# A nanobody against an Aeromonadales DUF3081 protein

The starting design was a 122-residue nanobody (VHH) modelled on the surface of its target, a DUF3081 domain-containing protein from Aeromonadales.

Target sequence: MQNELDNRIILEVFDKIRRFGEPYEDGHMLEGIVAKSDFDGYSVVLEGSGVTLQLNFHQSYHFEYATTGLKDQFMAKVEYIHRHFNES

Starting design: EVQLVESGGGLVQPGGSLRLSCAASGFTVSTYNMGWFRQAPGQEREFVALIRRDGGRTDYEDSAKGRFTISRDNAKNTVYLQMNSLKPEDTGVYFCAASDLNTPFEGLFKYWGQGTQVTVSS

The two are predicted to dock like this:
């Protein structure tokens, strides 16, 4: 994991949760991570374990977490989804 | 096989107009969210315009608003980008793309054309 988030990876994980996850509230959930977007598709959000990662189309990401430990656990799950739900 | 083929690019003076076409095969354009992106030399590809499958609502990046119009002709299975009041900053390769998501994010578009060159210079 690089110190700065790779927007490509975030978008790929968002798409995998949507495709392989189950409907959950206003989005989808896979492996404890909820993926959702706004009505117009200009922002995407990944949430899990009290951690929120929001990617806005024209802005850098916004990352909220109470502790570095929670952030690390969240990112480990994001990486797991990225590596294990590969499809053409 | 899905294919998107752009055409209509060329050399035009500032203030001029061009109409780009994107002929689709292998799917029906009204069932996908269709977009135009452009890439200037040395730059990342950027969103230009989107026409959505649901209701045909359109979105534009800020510099295109009021100058560009994206449209769809379902009978010809073709998407258009009418570009008016062209500026040198509009120069680049213009790509047609399709997504099953309602999104302007380039990374969420699945199918891409080869691009057509637009050059705006005096």
């Amino acid at each position: 994991m690089q110190n700065e988030l790779d927007n490509r990876i975030i978008l790929e994980v968002f798409d995998k949760i949507r495709r392989f996850g189950e409907p959950y509230e206003d989005g989808h959930m896979l492996e404890g991570i909820v993926a959702k977007s706004d009505f117009d598709g200009y922002s995407v959000v990944l949430e899990g374990s009290g951690v929120t990662l929001q990617l806005n189309f024209h802005q850098s990401y916004h990352f909220e977490y109470a502790t570095t430990g929670l952030k690390d656990q969240f990112m480990a799950k994001v990486e797991y989804i990225h590596r294990h739900f590969n499809e053409s | 096989e899905v294919q998107l083929v752009e055409s209509g690019g060329g050399l035009v003076q500032p203030g001029g107009s061009l109409r780009l076409s994107c002929a689709a095969s292998g799917f029906t354009v009204s069932t996908y969210n269709m977009g135009w992106f452009r890439q200037a030399p040395g730059q990342e590809r950027e969103f230009v315009a989107l026409i959505r499958r649901d209701g045909g609502r359109t979105d534009y990046e800020d510099s295109a608003k009021g100058r560009f119009t994206i449209s769809r002709d379902n009978a010809k299975n073709t998407v258009y980008l009418q570009m008016n009041s062209l500026k040198p900053e509009d120069t680049g390769v213009y790509f047609c793309a399709a997504s099953d998501l309602n999104t302007p994010f380039e990374g969420l578009f699945k199918y891409w054309g080869q691009g057509t060159q637009v050059t705006v210079s005096s």

All structures were predicted, and every binding outcome was computed from their interfaces rather than measured. Numbering runs sequentially along each chain and follows no antibody scheme.

The nanobody sat mainly on its CDR3 loop. Its Asp100, Leu101 and Leu108 faced a helical stretch of the target carrying Leu11, Phe14 and Arg18, while its Pro104 and Phe105 covered a neighbouring patch of strands and loops. Binder Asn102 and the CDR2 residues Arg52, Arg57 and Asp59 made polar contacts along the target loop from Phe39 to Tyr42. Framework Phe47 rested against target Phe57. Each round was compared with the baseline, meaning the best design up to that point.

## CDR3 against the target's loops and strands

Round 1 tested p.Asn102Val, replacing an asparagine that hydrogen-bonded to the backbone of target Phe39. Predicted binding went down. The valine only grazed Phe39, and binder Arg52 lost its hydrogen bond to the backbone of target Asp40. Valine's side chain cannot form hydrogen bonds, which probably loosened this design's hold on the loop.

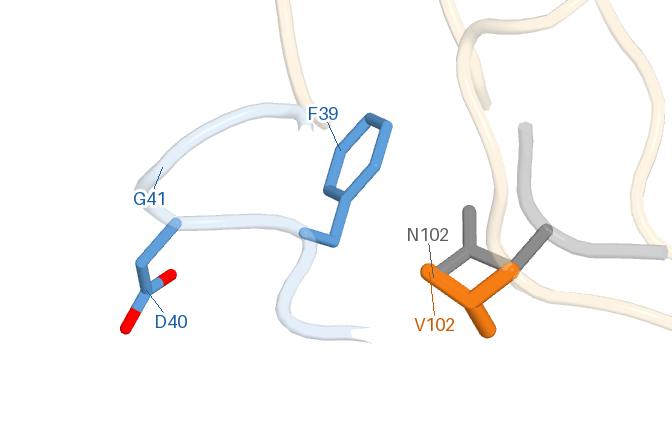
Binder p.Asn102Val, with the old side chain in gray, the new one in orange, and target Phe39, Asp40 and Gly41 in blue. Dashes in these pictures mark polar contacts in a single prediction; the text follows the consensus of the predictions, so the two can differ.

Round 2 introduced p.Pro104Arg, where the proline lay against target Gly41, Tyr42 and Phe57. Swapped into the baseline, it impaired modelled binding. The complex could not be placed reliably, so no new contacts could be read. A long, charged side chain may have been a poor match for this largely aromatic surface.

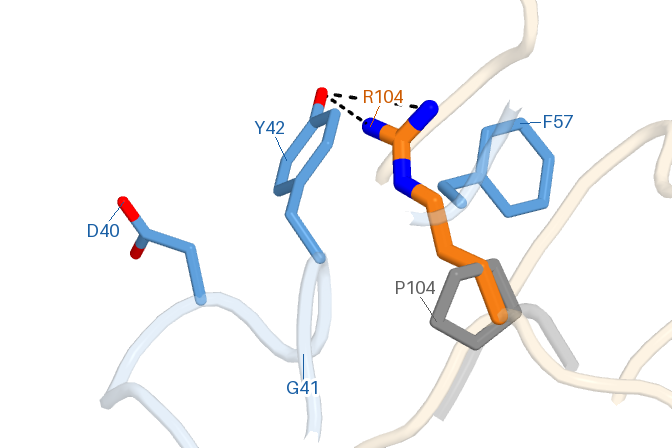
Binder p.Pro104Arg beside target Asp40, Gly41, Tyr42 and Phe57.

Round 3 replaced the same proline, with its contacts to target Gly41, Tyr42 and Phe57, through p.Pro104Tyr. The variant's predicted engagement with the target faded. Its position was again uncertain. Aromatic neighbours were apparently not enough to favor tyrosine, perhaps because its large, rigid ring was awkward to accommodate.

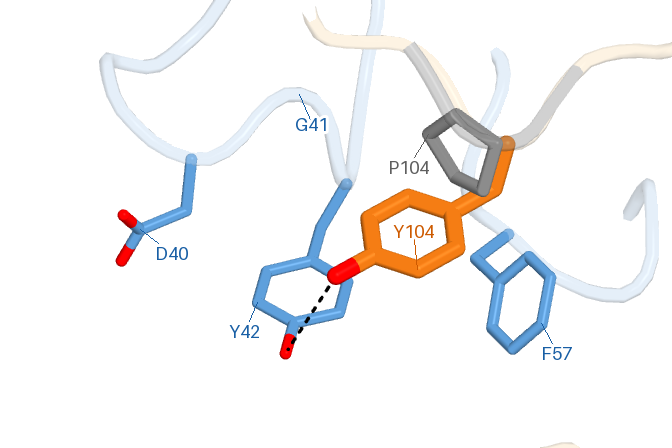
Binder p.Pro104Tyr with target Asp40, Gly41, Tyr42 and Phe57.

Round 4 made p.Phe105Ser. The phenylalanine had nestled among target Leu11, Tyr42, Ser43, Val44, Leu55, Asn56 and Phe57. With serine there, computed binding went down sharply. No dependable arrangement emerged, and a small polar side chain presumably left much of this hydrophobic patch uncovered.

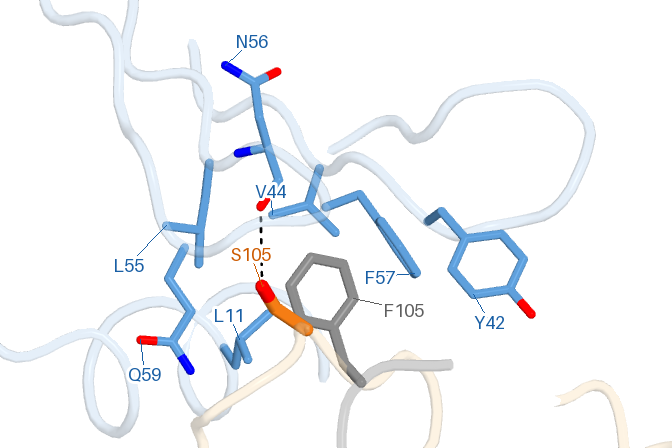
Binder p.Phe105Ser among target Leu11, Tyr42, Val44, Leu55, Asn56, Phe57 and Gln59.

## The aspartates of CDR2 and CDR3

Round 5 tested p.Asp59Val in CDR2, at an aspartate hydrogen-bonded to target Tyr42. Placed in the baseline, the substitution severely impaired predicted binding. The nanobody's placement became unreliable. A carboxylate is a good acceptor for a tyrosine hydroxyl, and valine's inability to fill that role was a plausible cause.

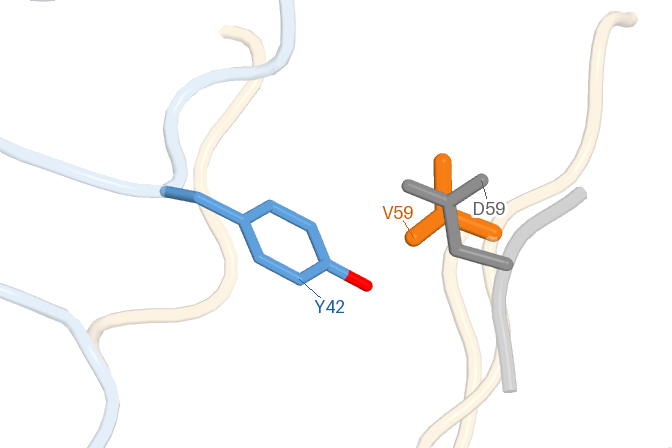
Binder p.Asp59Val next to target Tyr42.

Round 6 applied p.Asp100Arg to the residue that formed a salt bridge with target Arg18. Modelled engagement faded markedly. There was no trustworthy geometry to inspect, but the charge reversal would be expected to remove an attraction and could bring two positive groups together.

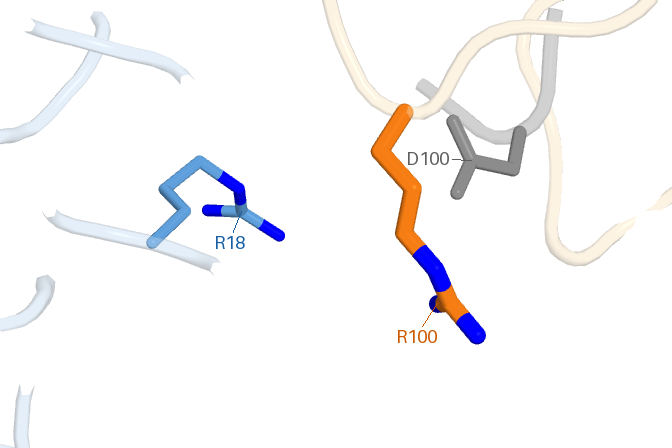
Binder p.Asp100Arg opposite target Arg18.

## The hydrophobic face of CDR3 and nearby CDR2

Round 7 combined p.Arg53Lys/p.Pro104Arg. Binder Arg53 had no consistent contact with the target, whereas the proline touched target Gly41, Tyr42 and Phe57. Predicted binding went down with the pair. The complex was poorly defined, as it had been with p.Pro104Arg alone, suggesting that the lysine did not compensate for arginine at position 104.

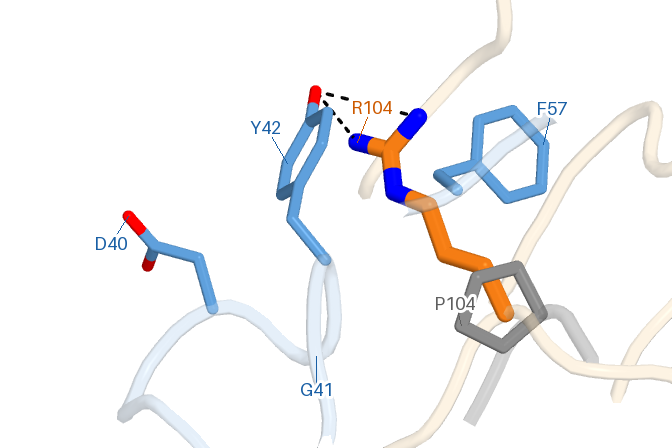
The binder's p.Pro104Arg substitution from this pair, with target Asp40, Gly41, Tyr42 and Phe57.

Round 8 tried p.Pro104Leu at the proline facing target Gly41, Tyr42 and Phe57. Swapped into the baseline, it boosted computed binding and was carried forward. The leucine kept those contacts and added a backbone-to-backbone hydrogen bond with Gly41. Elsewhere, binder Arg57 settled against target Phe39, and binder Leu101 against target Phe14. Proline lacks a backbone NH, so replacing it may have supplied the donor for the new bond. Arginine and tyrosine have that NH too, however, so leucine's moderate size and nonpolar character probably mattered as well.

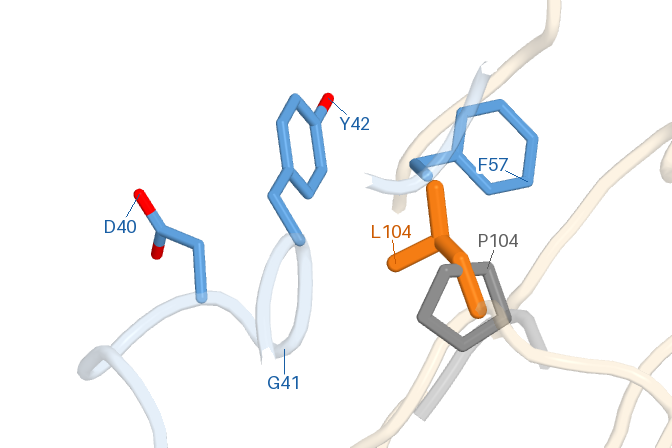
Binder p.Pro104Leu alongside target Asp40, Gly41, Tyr42 and Phe57.

Round 9 paired p.Leu101Gln/p.Phe105Lys. The leucine had leaned on target Phe14 and Arg18, and the phenylalanine had covered the patch around target Leu11, Val44 and Phe57. The variant's predicted engagement faded steeply. No reliable bound structure resulted. Both substitutions put polar groups where nonpolar ones had packed. The earlier serine result made position 105 a likely contributor, but the two effects could not be separated.

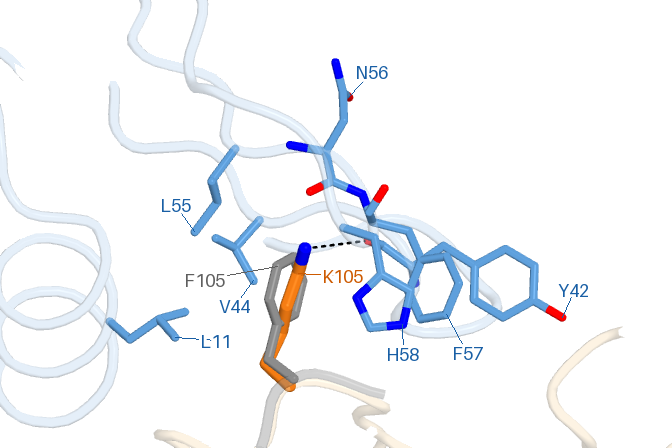
The binder's p.Phe105Lys substitution among target Leu11, Tyr42, Val44, Leu55, Asn56, Phe57 and His58.

Round 10 tested p.Arg53Lys/p.Gly107Leu. The arginine still had no lasting partner on the target, and the glycine only brushed target Leu11. Modelled binding went up, and both substitutions joined Leu104 in the baseline. Binder Leu107 now lay against target Arg8, Leu11 and Glu12, and binder Arg52 gained packing against target Asp40. The lysine formed no stable target contact. Added coverage of the helix was the likelier explanation, although p.Gly107Leu was never tested alone.

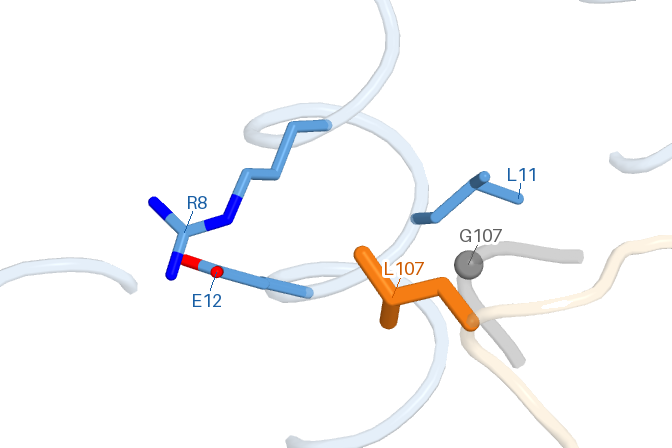
The binder's p.Gly107Leu substitution with target Arg8, Leu11 and Glu12.

## Polar contacts along CDR3

Round 11 returned to p.Asn102Val, again removing the hydrogen bond to the backbone of target Phe39. In this baseline, the substitution left predicted binding essentially unaltered, and it was not kept. The valine rested against target Asp40. Binder Arg52 traded its backbone hydrogen bond and packing with Asp40 for a salt bridge to it, while binder Arg57 lost its packing on Phe39. These gains and losses may have roughly cancelled. The contrast with round 1 suggested that a substitution's cost depended on the rest of the interface.

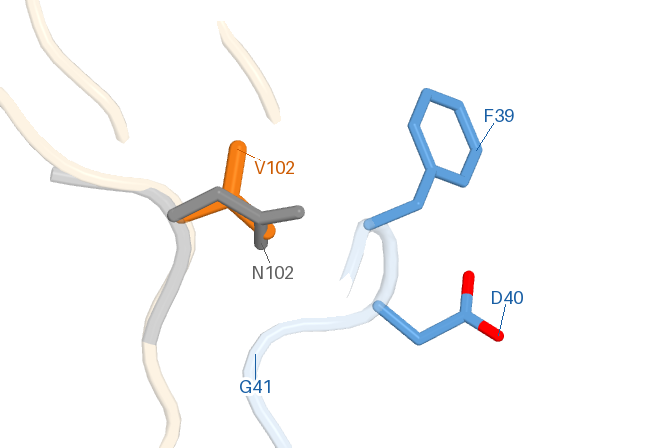
Binder p.Asn102Val near target Phe39, Asp40 and Gly41.

Round 12 repeated p.Asp100Arg at the salt bridge to target Arg18. Computed engagement faded, though less steeply than in round 6. The new arginine found no steady partner on the target, and binder Arg52 and Arg57 lost their packing against target Asp40 and Phe39, respectively. The complementary charge still seemed to matter, even with a larger hydrophobic face nearby.

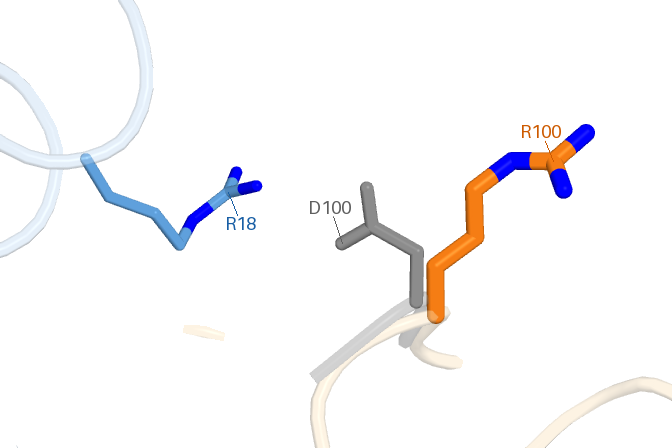
Binder p.Asp100Arg shown with target Arg18.

Round 13 made p.Asp100Phe/p.Leu101Ile, changing both the salt-bridge partner of target Arg18 and the leucine that touched target Phe14 and Arg18. Predicted binding went down a long way. The phenylalanine scarcely reached Arg18, and the isoleucine kept contact with Arg18 but not Phe14. Binder Arg52 also lost its packing on target Asp40. The missing charge and the differently branched side chain could each have contributed.

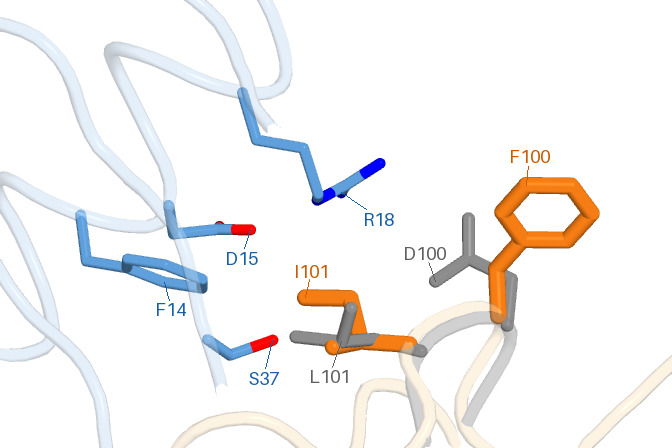
Binder p.Asp100Phe/p.Leu101Ile with target Phe14, Asp15, Arg18 and Ser37.

## The target helix, the target loop and the base of CDR3

Round 14 introduced p.Leu108Gln, at a leucine that by then lay against target Leu11, Phe14 and Asp15. Swapped into the baseline, it greatly impaired modelled binding. The prediction did not settle on a credible complex. Glutamine is close to leucine in size, so the likely problem was a polar amide on a mostly nonpolar part of the helix.

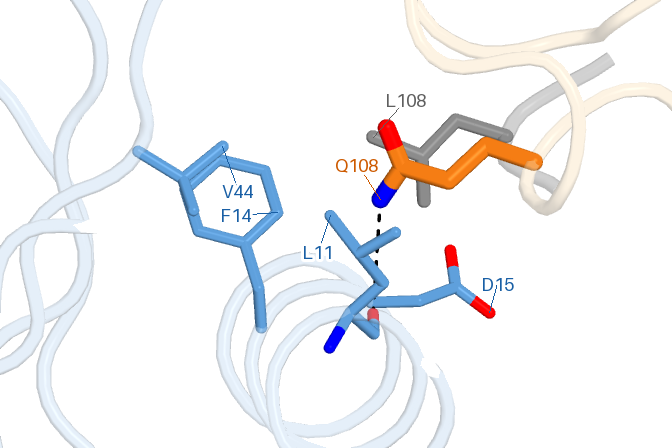
Binder p.Leu108Gln beside target Leu11, Phe14, Asp15 and Val44.

Round 15 combined p.Arg57Ser/p.Leu104Tyr. The arginine had rested on target Phe39 and formed a salt bridge with target Asp40. The leucine had shared a backbone hydrogen bond with target Gly41 and touched target Tyr42 and Phe57. Predicted engagement faded sharply.

The serine made no consistent target contact, while the tyrosine lay against Gly41, Tyr42 and Phe57 without the backbone bond. Binder Asn102 gained a hydrogen bond to the backbone of Asp40, but binder Arg52 lost its packing on that residue, and binder Asp59 and Phe105 lost theirs on Tyr42. Removing the salt bridge and making room for a larger ring may both have disturbed the fit along this loop.

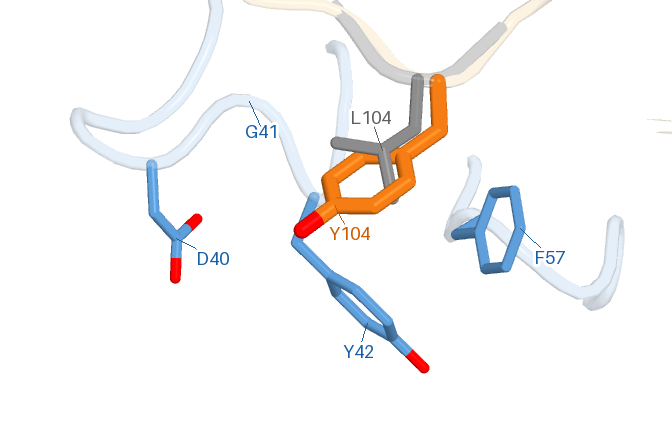
The binder's p.Leu104Tyr substitution with target Asp40, Gly41, Tyr42 and Phe57.

Round 16 tested p.Ser99Ala near the base of CDR3, where the serine had no persistent target contact. Computed binding went up, and the substitution was kept. The alanine had no such contact either, so the contacts did not explain the gain. An indirect effect on the shape of CDR3 was one possibility.

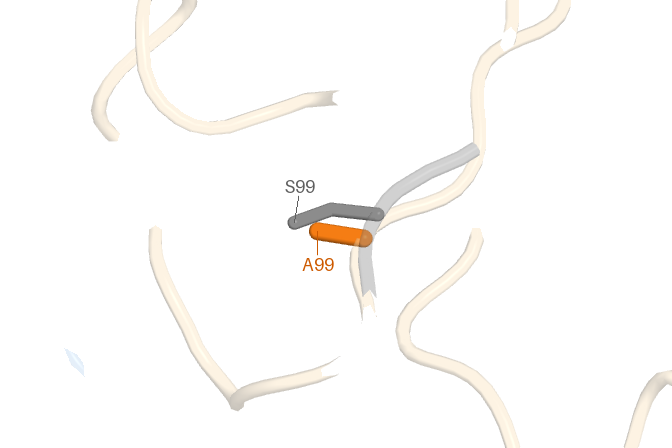
Binder p.Ser99Ala, with no target residue close enough to be drawn.

## The whole interface

The best design carried p.Arg53Lys/p.Ser99Ala/p.Pro104Leu/p.Gly107Leu. Its predicted binding was far better than that of the starting nanobody, and its interface was modelled with confidence.

Final design: EVQLVESGGGLVQPGGSLRLSCAASGFTVSTYNMGWFRQAPGQEREFVALIRKDGGRTDYEDSAKGRFTISRDNAKNTVYLQMNSLKPEDTGVYFCAAADLNTLFELLFKYWGQGTQVTVSS

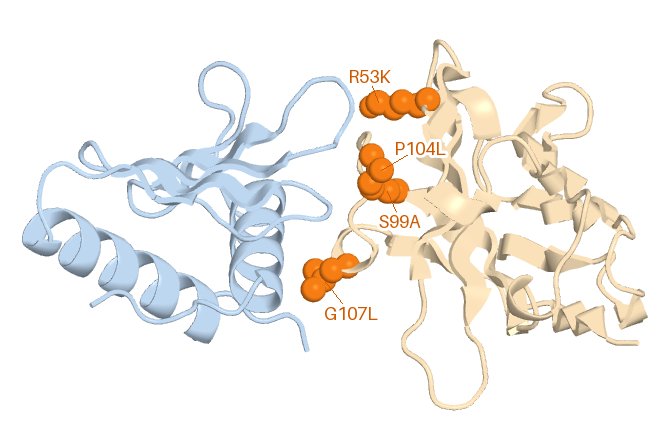
The whole final complex, with the target in pale blue, the binder in pale orange, and side chains that differ from the start as orange spheres.

The predictions favored a hydrophobic CDR3 face, with binder Phe105 on the patch around target Leu11, Val44, Leu55 and Phe57, and binder leucines at 101, 107 and 108 along the target helix. At binder position 104, they favored leucine, which combined nonpolar packing with a backbone hydrogen bond to target Gly41. Framework Phe47 also touched target Phe57 but was never varied.

Around that face, they favored matched polar partners: binder Asp100 for target Arg18, binder Asp59 for target Tyr42, and binder Arg52 and Arg57 near target Asp40. Arg52 was never substituted, and binder positions 57, 101 and 107 were changed only in pairs, so their individual weight remained uncertain. Asparagine was the safer choice at binder position 102, although the later baseline tolerated valine. Alanine was preferred to serine at 99, and Lys53 had no demonstrated benefit of its own.

The predictions argued against polar replacements at binder positions 105 and 108, arginine or tyrosine at 104, and loss of the negative charge at 59 or 100.